Mutational analysis of an antibody Fv designed against bacterial glutaredoxin

The target was a bacterial glutaredoxin: MRKLKLYYFDECLFCKKVIQYMERNNIEVEMANIHKDPKNKEELIKLGGKEQVPMLLIDGKPLYESDDIIKWLKENM

The starting Fv had heavy (HC) and light (LC) chains, each numbered sequentially: VH: QVQLQETGGGLVQPGASMKLSCKASGFEFGMYYIYWVRQRPGQGLEWVAWINDPIEATDYNDKVKGRATITRDTSSNTAYLQMSSLTSEDTAVYYCARFSDRDRYWGQGTTVTVSS VL: DIVLTQTPLTLPVSPGQRATISCRASQSYDELLNSFLQWYQQKPGQPPKLLVYWASNLASGVPARFSGSGSGTDFTLTIHPVEPEDFATYFCQQDGVRHMTFGGGTKLEIK

Co-folded model of the target and the binder:
């Protein structure tokens, strides 16, 4: 099993697209809300290099863009 | 290449209904938000509605909620905006758009004029 | 909803000069509005053309005389030098939250 972590915030529309896809497909990943814990925002910037969400961390490697994240989940989960 | 083409505009009477079509090519609707955005004469742009097929979700601007319906037909790769109880405030160019995180594609627009 | 307020409404400039257009957002999501803030150019009878995405990234094919900057609630589009083809209306836009909103527009006019 790959280690997956999704960086997001609650109001984010493109984050919601990814989250709803995961829910419909019974995919569970570790969730990192960047508004509720400043450590998650620090991690997003450090690991991803940009202050942009959604970001899926895949075995420590960042993947941006909600459409690319969903494509990856569809192909690998 | 991504293309969007709107049809169905024209002159309608106050209180009537309309149904606009947005034919897409170069992509399947699938993972994308499809938007309707309108522009009143000489004014700015106003979001009307969006649809996202994979999550079976829609949302509407409060100004049109209750009288607007956005739908799509996967077999024809076409999205629709249906609105009822039209008033002169609905007179606008209506654009169909595909927005993703970084990409912004617009159609050419179709004009709706609500006049007696 | 996030209200985007553009200033000025009309900006007269001469070709060769610098144009600066402001967009102020009514709220920010911990500086993340940058990731959802766009600038468009629109000429009469045409759909909007994307110039800048995510506050500061030039869209493909957009000349380097266009630049975007800003963070939090304050964003700026700069055109330097202004060319004759740049006289148009410019809009800011955000689409990272449920209800997409646009600024009211700035008309760049020949002085």
């Amino acid at each position: 099993m790959r280690k997956l972590k999704l960086y997001y915030f609650d109001e984010c529309l493109f984050c919601k697209k990814v989250i709803q896809y995961m829910e419909r497909n019974n995919i569970e990943v570790e969730m990192a809300n960047i508004h509720k814990d400043p450590k998650n925002k620090e991690e997003l910037i450090k690991l991803g290099g940009k202050e942009q969400v959604p970001m899926l961390l895949i075995d420590g490697k960042p993947l941006y863009e909600s459409d690319d994240i969903i494509k990856w989940l569809k192909e690998n989960m | 290449q991504v293309q969007l083409q709107e049809t169905g505009g024209g002159l309608v009477q106050p209180g009537a209904s309309m149904k606009l079509s947005c034919k897409a090519s170069g992509f399947e609707f699938g993972m994308y938000y499809i938007y309707w955005v309108r522009q009143r004469p000489g004014q700015g742009l106003e979001w009307v509605a969006w649809i996202n097929d994979p999550i079976e979700a829609t949302d509407y601007n409060d100004k049109v909620k209750g009288r607007a319906t956005i739908t799509r037909d996967t077999s024809s790769n076409t999205a629709y905006l249906q609105m009822s109880s039209l008033t002169s405030e609905d007179t606008a160019v209506y654009y169909c758009a595909r927005f993703s995180d970084r990409d912004r594609y617009w159609g050419q627009g179709t004009t709706v004029t609500v006049s007696s | 909803d996030i209200v985007l307020t553009q200033t000025p409404l009309t900006l007269p400039v001469s070709p060769g000069q610098r144009a600066t257009i402001s967009c102020r957002a009514s709220q920010s999501y911990d500086e993340l509005l940058n990731s959802f803030l766009q600038w468009y150019q629109q000429k009469p009878g045409q759909p909007p053309k994307l110039l800048v995405y995510w506050a500061s990234n030039l869209a493909s094919g957009v000349p380097a005389r266009f630049s975007g900057s800003g963070s939090g609630t304050d964003f700026t589009l700069t055109i330097h030098p202004v060319e004759p083809e740049d006289f148009a209306t410019y809009f800011c836009q955000q689409d990272g939250v449920r209800h997409m909103t646009f600024g009211g527009g700035t008309k760049l006019e020949i002085k």

All structures and binding effects described here were predicted by computation rather than measured.

The first step, HC M31→I + N52→R + S100→V, changed three residues. HC M31 had lain against target D67 and I70 and hydrogen-bonded to K17 through its backbone, HC N52 had rested on K17, and HC S100 had grazed F14 and D67. The mutations appeared to impair predicted binding, and the starting design remained the template. No reliable pose emerged. An arginine beside target K17 may have been repelled, but the three effects could not be separated.

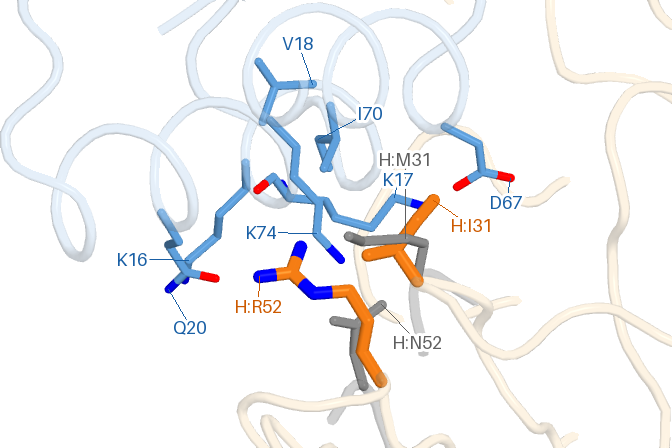
HC M31→I and N52→R overlaid on the earlier pose near target K17, D67 and I70, with old side chains gray, new ones orange and target residues blue. Throughout, dashed lines are the polar contacts of just the one model drawn; the discussion ignores those that don't recur across predictions.

Next came HC I55→V + LC L32→N. HC I55 had contacted target Q20, and LC L32 had nestled among F9, I34, E51 and Q52. The predicted change in binding was a decrease. The variant could not be placed with confidence, possibly because polar asparagine suited the hydrophobic F9 and I34 poorly.

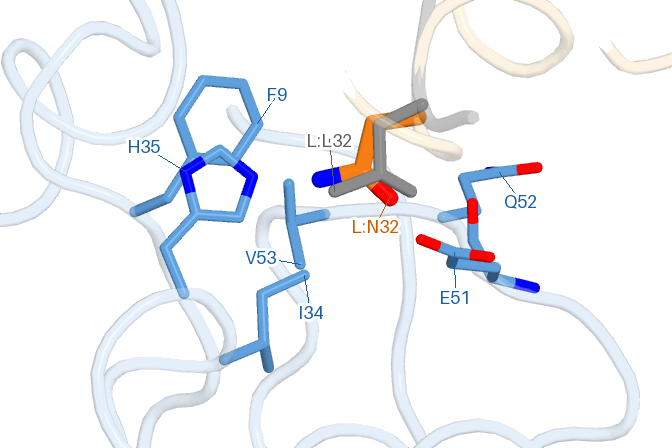
LC L32→N with target F9, I34, E51 and Q52.

The third step was HC I55→V + HC D101→N + LC V97→T. HC I55 had touched target Q20, and LC V97 had skimmed E11 and L13. HC D101 had hydrogen-bonded to the side chain and backbone of target S66, despite the nearby acids E65 and D67. Association was predicted to be disfavored relative to the template. Again the pose was uncertain. The carboxylate's hydrogen bonds may have been worth more than the repulsion that an amide would relieve.

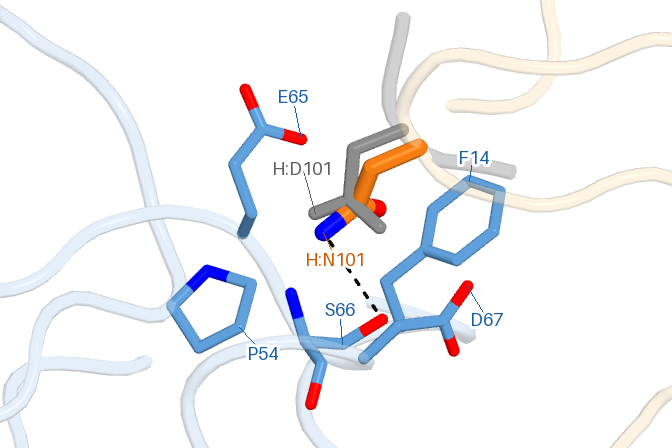
HC D101→N with target E65, S66 and D67.

HC P54→L altered a CDR-H2 residue that had made no consistent contact with the target. Set against the template, the variant was predicted to bind tighter, and it became the new template. The leucine lay against target Y21 and I70, although HC N52 lost its contact with K17. The longer nonpolar side chain probably covered a hydrophobic helical surface that proline could not reach.

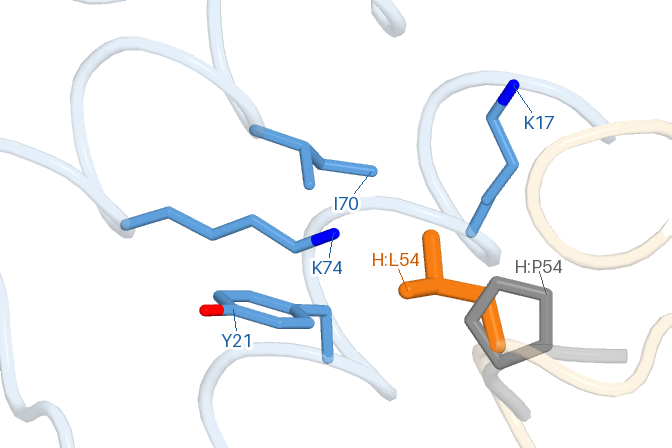
HC P54→L with target K17, Y21 and I70.

In LC W54→N + V97→D, the tryptophan had rested on target E65 and the valine on F9. Checked in silico, the pair looked neutral and was not retained. Both new residues made only glancing contact. Elsewhere, HC E28 gained a salt bridge to target K74 and HC W50 reached L13, while HC M31 and L54 lost contacts. These shifts may have balanced out, or the two light-chain contacts may have mattered little.

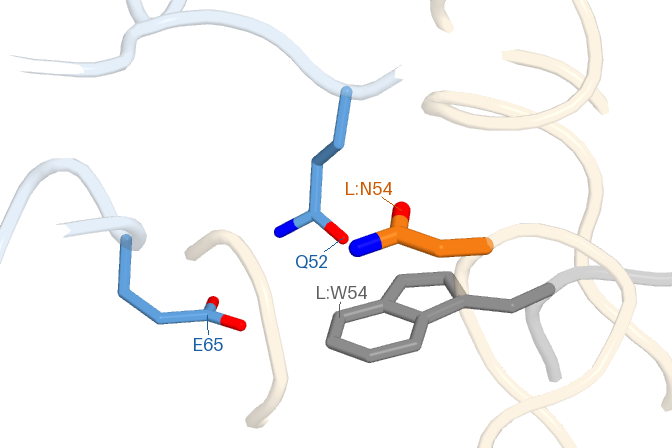
LC W54→N with target Q52 and E65.

The following step, HC Y33→I, replaced a CDR-H1 tyrosine that had lain against target L13, F14 and K17 and hydrogen-bonded to the L13 backbone. Here the mutation lowered predicted binding sharply. No dependable pose remained. Isoleucine has neither the broad ring nor the hydroxyl, so hydrophobic character alone was apparently insufficient at this position.

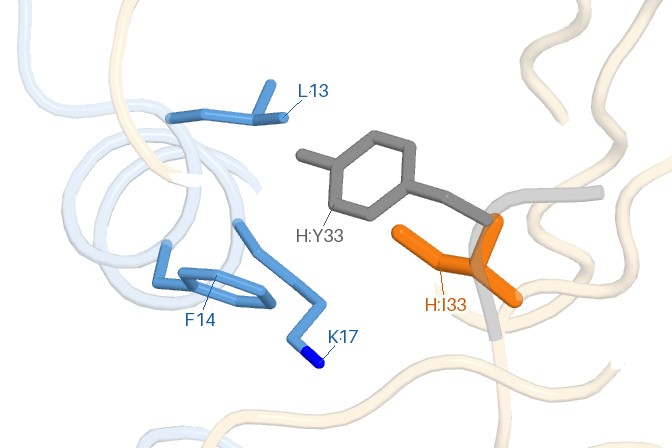
HC Y33→I with target L13, F14 and K17.

LC Y29→Q exchanged a CDR-L1 tyrosine that had contacted target F9 and H35. The mutation appeared to have no effect on predicted binding, and the template was kept. The glutamine made no lasting contact, and HC L54 and E56 drew away from target I70 and R24, respectively. The tolerated loss suggested that this ring contributed little.

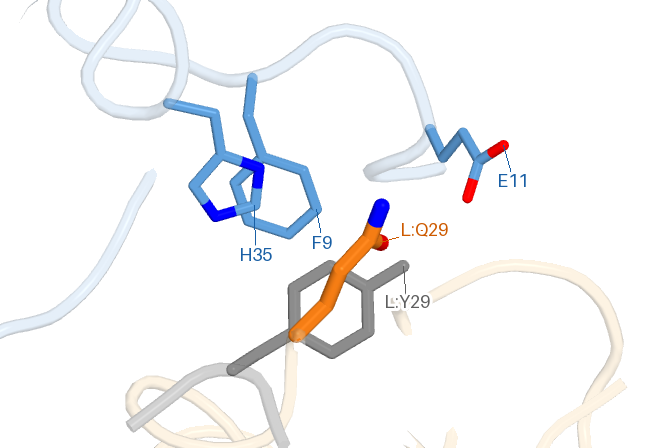
LC Y29→Q with target F9, E11 and H35.

Before the step LC L32→A + D95→E, the leucine had sat against target F9, I34 and E51, and the aspartate had brushed L13 and F14. The computed change in binding was a decrease. LC E95 reached target F14, but LC A32 only grazed E51, and the hydrogen bond from HC M31 to K17 disappeared. As with asparagine earlier, removing the leucine from F9 and I34 was a plausible cause, though neither mutation was tested alone.

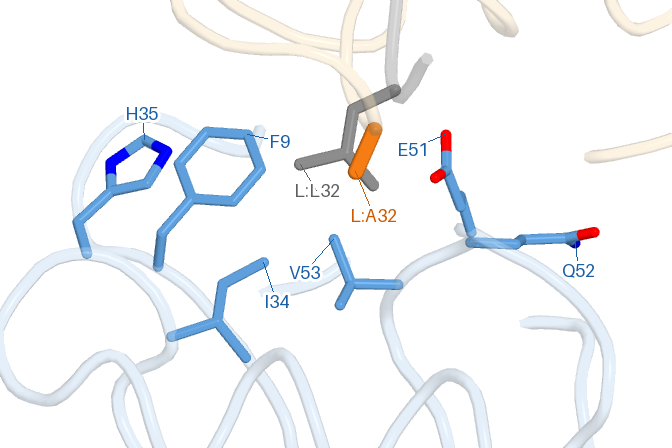
LC L32→A with target F9, I34 and E51.

HC N52→L + LC D30→E + LC S35→N involved both chains. HC N52 now only skimmed target K17, LC D30 had formed a salt bridge with K41 while lying near the like-charged E51, and LC S35 had touched Q52. The variant's association was predicted to be favored, and it became the template. HC L52 settled against target K17, presumably along its aliphatic stem. LC N35 kept Q52 and added a hydrogen bond to the E51 backbone, while LC E30 preserved the aspartate's interactions. Either new contact could have helped, as could those gained by HC Y32 with D67 and HC I55 with R24.

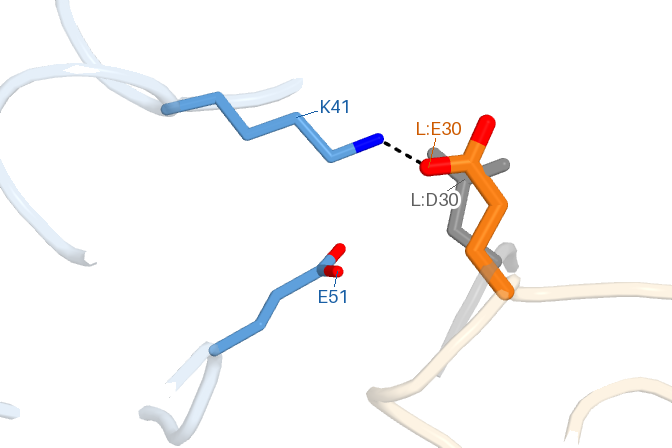
LC D30→E with target K41 and E51.

The next step was HC D101→E + LC G96→L + LC R98→T. HC D101 had hydrogen-bonded to target S66 and the D67 backbone. LC G96 and R98 had paired backbone to backbone with target L13 and E11, respectively, and the arginine had also formed a salt bridge with E11. Versus the template, the variant was predicted to bind about the same, and it was set aside. HC E101 kept the S66 bonds and reached F14, while LC L96 met F9 and LC T98 met L13. Both backbone pairings survived, and the added packing may have offset the lost salt bridge and D67 bond.

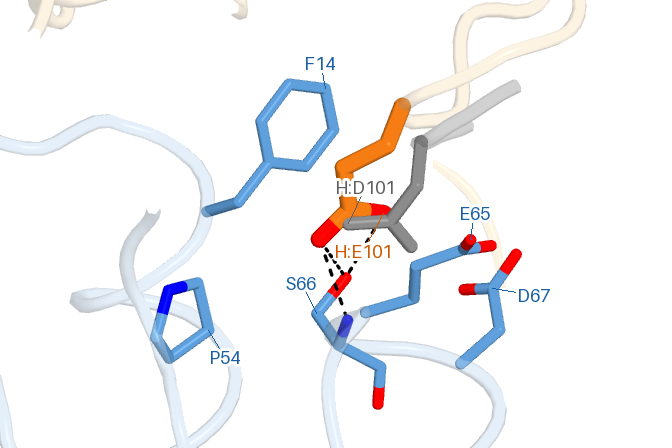
HC D101→E with target F14, E65, S66 and D67.

In HC I55→V + LC N57→R, the isoleucine had by then spanned target Q20, Y21 and R24, whereas the asparagine had made no regular contact. In silico, the pair looked like an improvement and was carried forward. The valine touched the same residues, and the arginine remained clear of the target, so the contacts did not explain the gain. The result did suggest that the accompanying mutations accounted for the earlier losses involving HC I55→V, although the template had since changed.

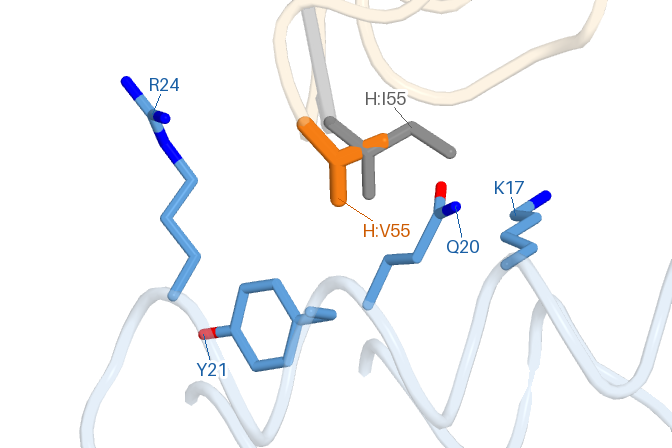
HC I55→V with target Q20, Y21 and R24.

HC F99→L + LC E31→K + LC D95→I followed. HC F99 had grazed target F14, LC D95 had grazed L13 and F14, and LC E31 had rested on E51. Here the mutations lowered predicted binding. LC I95 pressed against F14 and HC L99 still skimmed it, but LC K31 scarcely met E51 despite their opposite charges. HC R102 traded its salt bridge with target E65 for one with D68, and HC D101 lost its bond to the D67 backbone. Added bulk near F14 may have displaced CDR-H3.

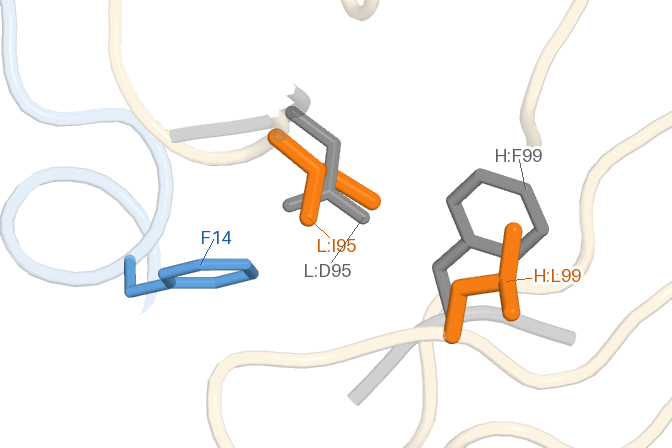
LC D95→I and HC F99→L with target F14.

The step HC S100→Q + HC R104→K + LC R98→Q changed both CDR3 loops. HC S100 had lightly touched target F14 and D67, HC R104 had brushed F14, and LC R98 had lain against E11 with a backbone hydrogen bond. The mutations appeared to impair predicted binding. LC Q98 preserved the E11 contacts, HC K104 made no stable contact, and HC Q100 lay against F14 and D67. However, HC D101 lost its packing with S66 and its bond to the D67 backbone, perhaps crowded by its larger neighbor.

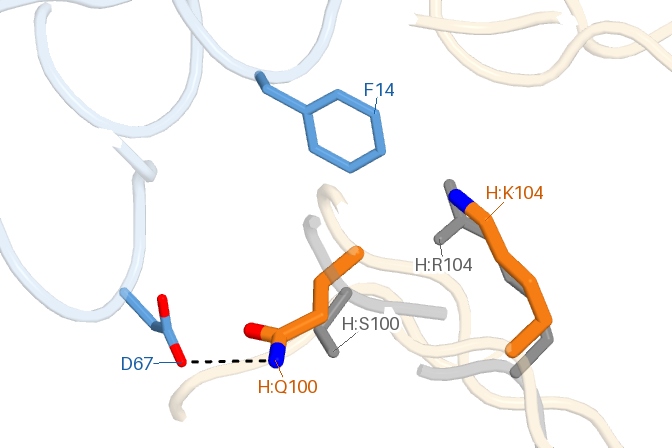
HC S100→Q and R104→K with target F14 and D67.

HC Y33→L + R102→I replaced the tyrosine lying against target L13, F14 and K17 and the arginine salt-bridged to E65. The predicted change in binding was a large decrease. HC L33 barely reached the tyrosine's partners and lacked its hydrogen bond, while HC I102 touched E65 without pairing charges. HC M31 and L54 also lost their hold on K17. Given the result for isoleucine alone at HC 33, loss of the tyrosine was probably the main cause.

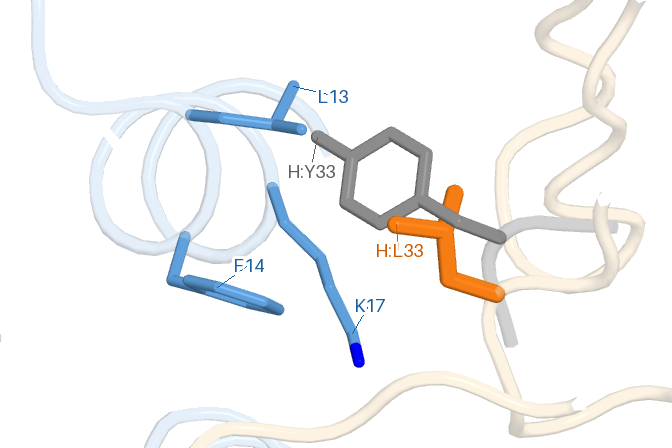
HC Y33→L with target L13, F14 and K17.

In HC V55→Q + R102→Y, the valine had covered target Q20, Y21 and R24, and the arginine had paired with E65. Modelled association was disfavored relative to the template. HC Q55 only grazed R24, and HC Y102 touched E65 and hydrogen-bonded to D68 but could form no salt bridge. HC Y33 also lost contact with F14. Poorer helix packing, the missing charge or both may have been responsible.

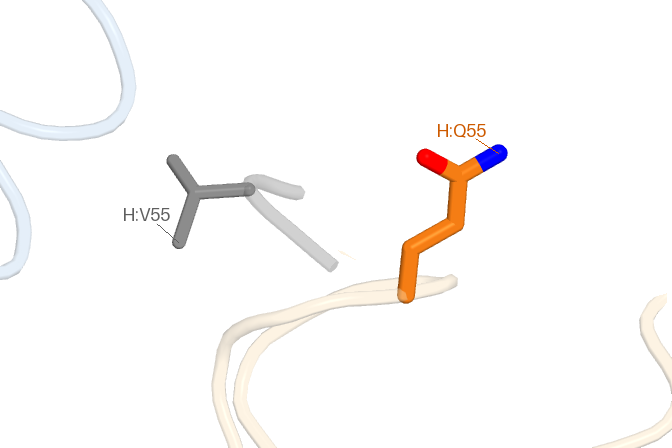
HC V55→Q with the old binder overlaid on the new pose, and no target residue near enough to draw.

HC V55→A + LC L32→V shortened two side chains. HC V55 had contacted target Q20, Y21 and R24, and LC L32 had contacted F9, I34, H35 and E51. Against the template, the variant was predicted to bind far more weakly. HC A55 retained only Q20, and LC V32 only F9 and E51. Reduced nonpolar coverage at both sites was the likely reason, though their shares were unresolved.

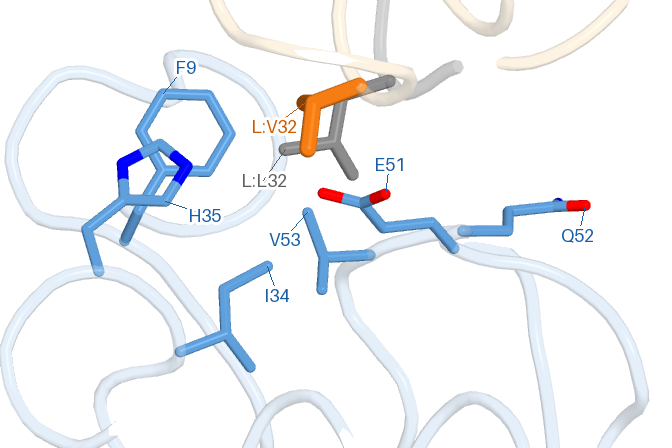
LC L32→V with target F9, I34, H35 and E51.

The best design overall carried HC N52→L + P54→L + I55→V and LC D30→E + S35→N + N57→R. It had a confidently modelled interface and was predicted to bind far better than the starting Fv.

Its sequence was: VH: QVQLQETGGGLVQPGASMKLSCKASGFEFGMYYIYWVRQRPGQGLEWVAWILDLVEATDYNDKVKGRATITRDTSSNTAYLQMSSLTSEDTAVYYCARFSDRDRYWGQGTTVTVSS VL: DIVLTQTPLTLPVSPGQRATISCRASQSYEELLNNFLQWYQQKPGQPPKLLVYWASRLASGVPARFSGSGSGTDFTLTIHPVEPEDFATYFCQQDGVRHMTFGGGTKLEIK

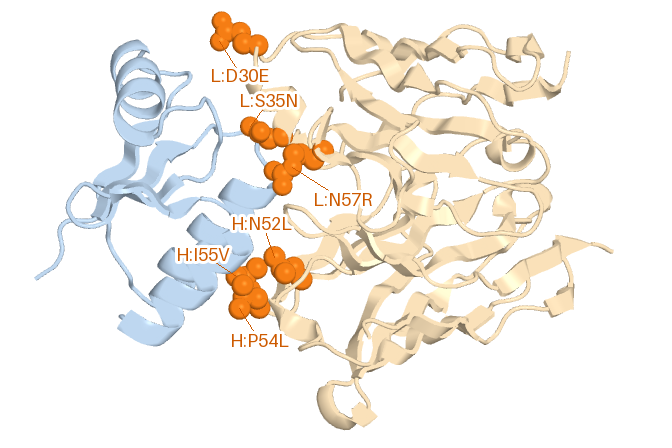
The final complex, with the target pale blue, the binder pale orange and side chains differing from the start as orange spheres.

Taken together, the predictions favored tyrosine at HC 33, against target L13, F14 and K17, and leucine at HC 54, against Y21 and I70. These preferences were the clearest because single mutations isolated them. Combined mutations also pointed to leucine at HC 52 beside K17, valine at HC 55 along the Q20–R24 helix face, and leucine at LC 32 against F9 and I34.

Among polar contacts, the predictions favored an acid at HC 101 bonded to target S66, arginine at HC 102 facing E65, and possibly asparagine at LC 35 for the E51 backbone. LC 96 and 98 kept their backbone bonds through side-chain changes, and the rings at LC 29 and 54 seemed replaceable. The changes to avoid were aliphatic residues at HC 33 and, less certainly, smaller or polar residues at LC 32, alanine or glutamine at HC 55, neutral residues at HC 101 or 102, and extra bulk at HC 100 or LC 95 beside target F14.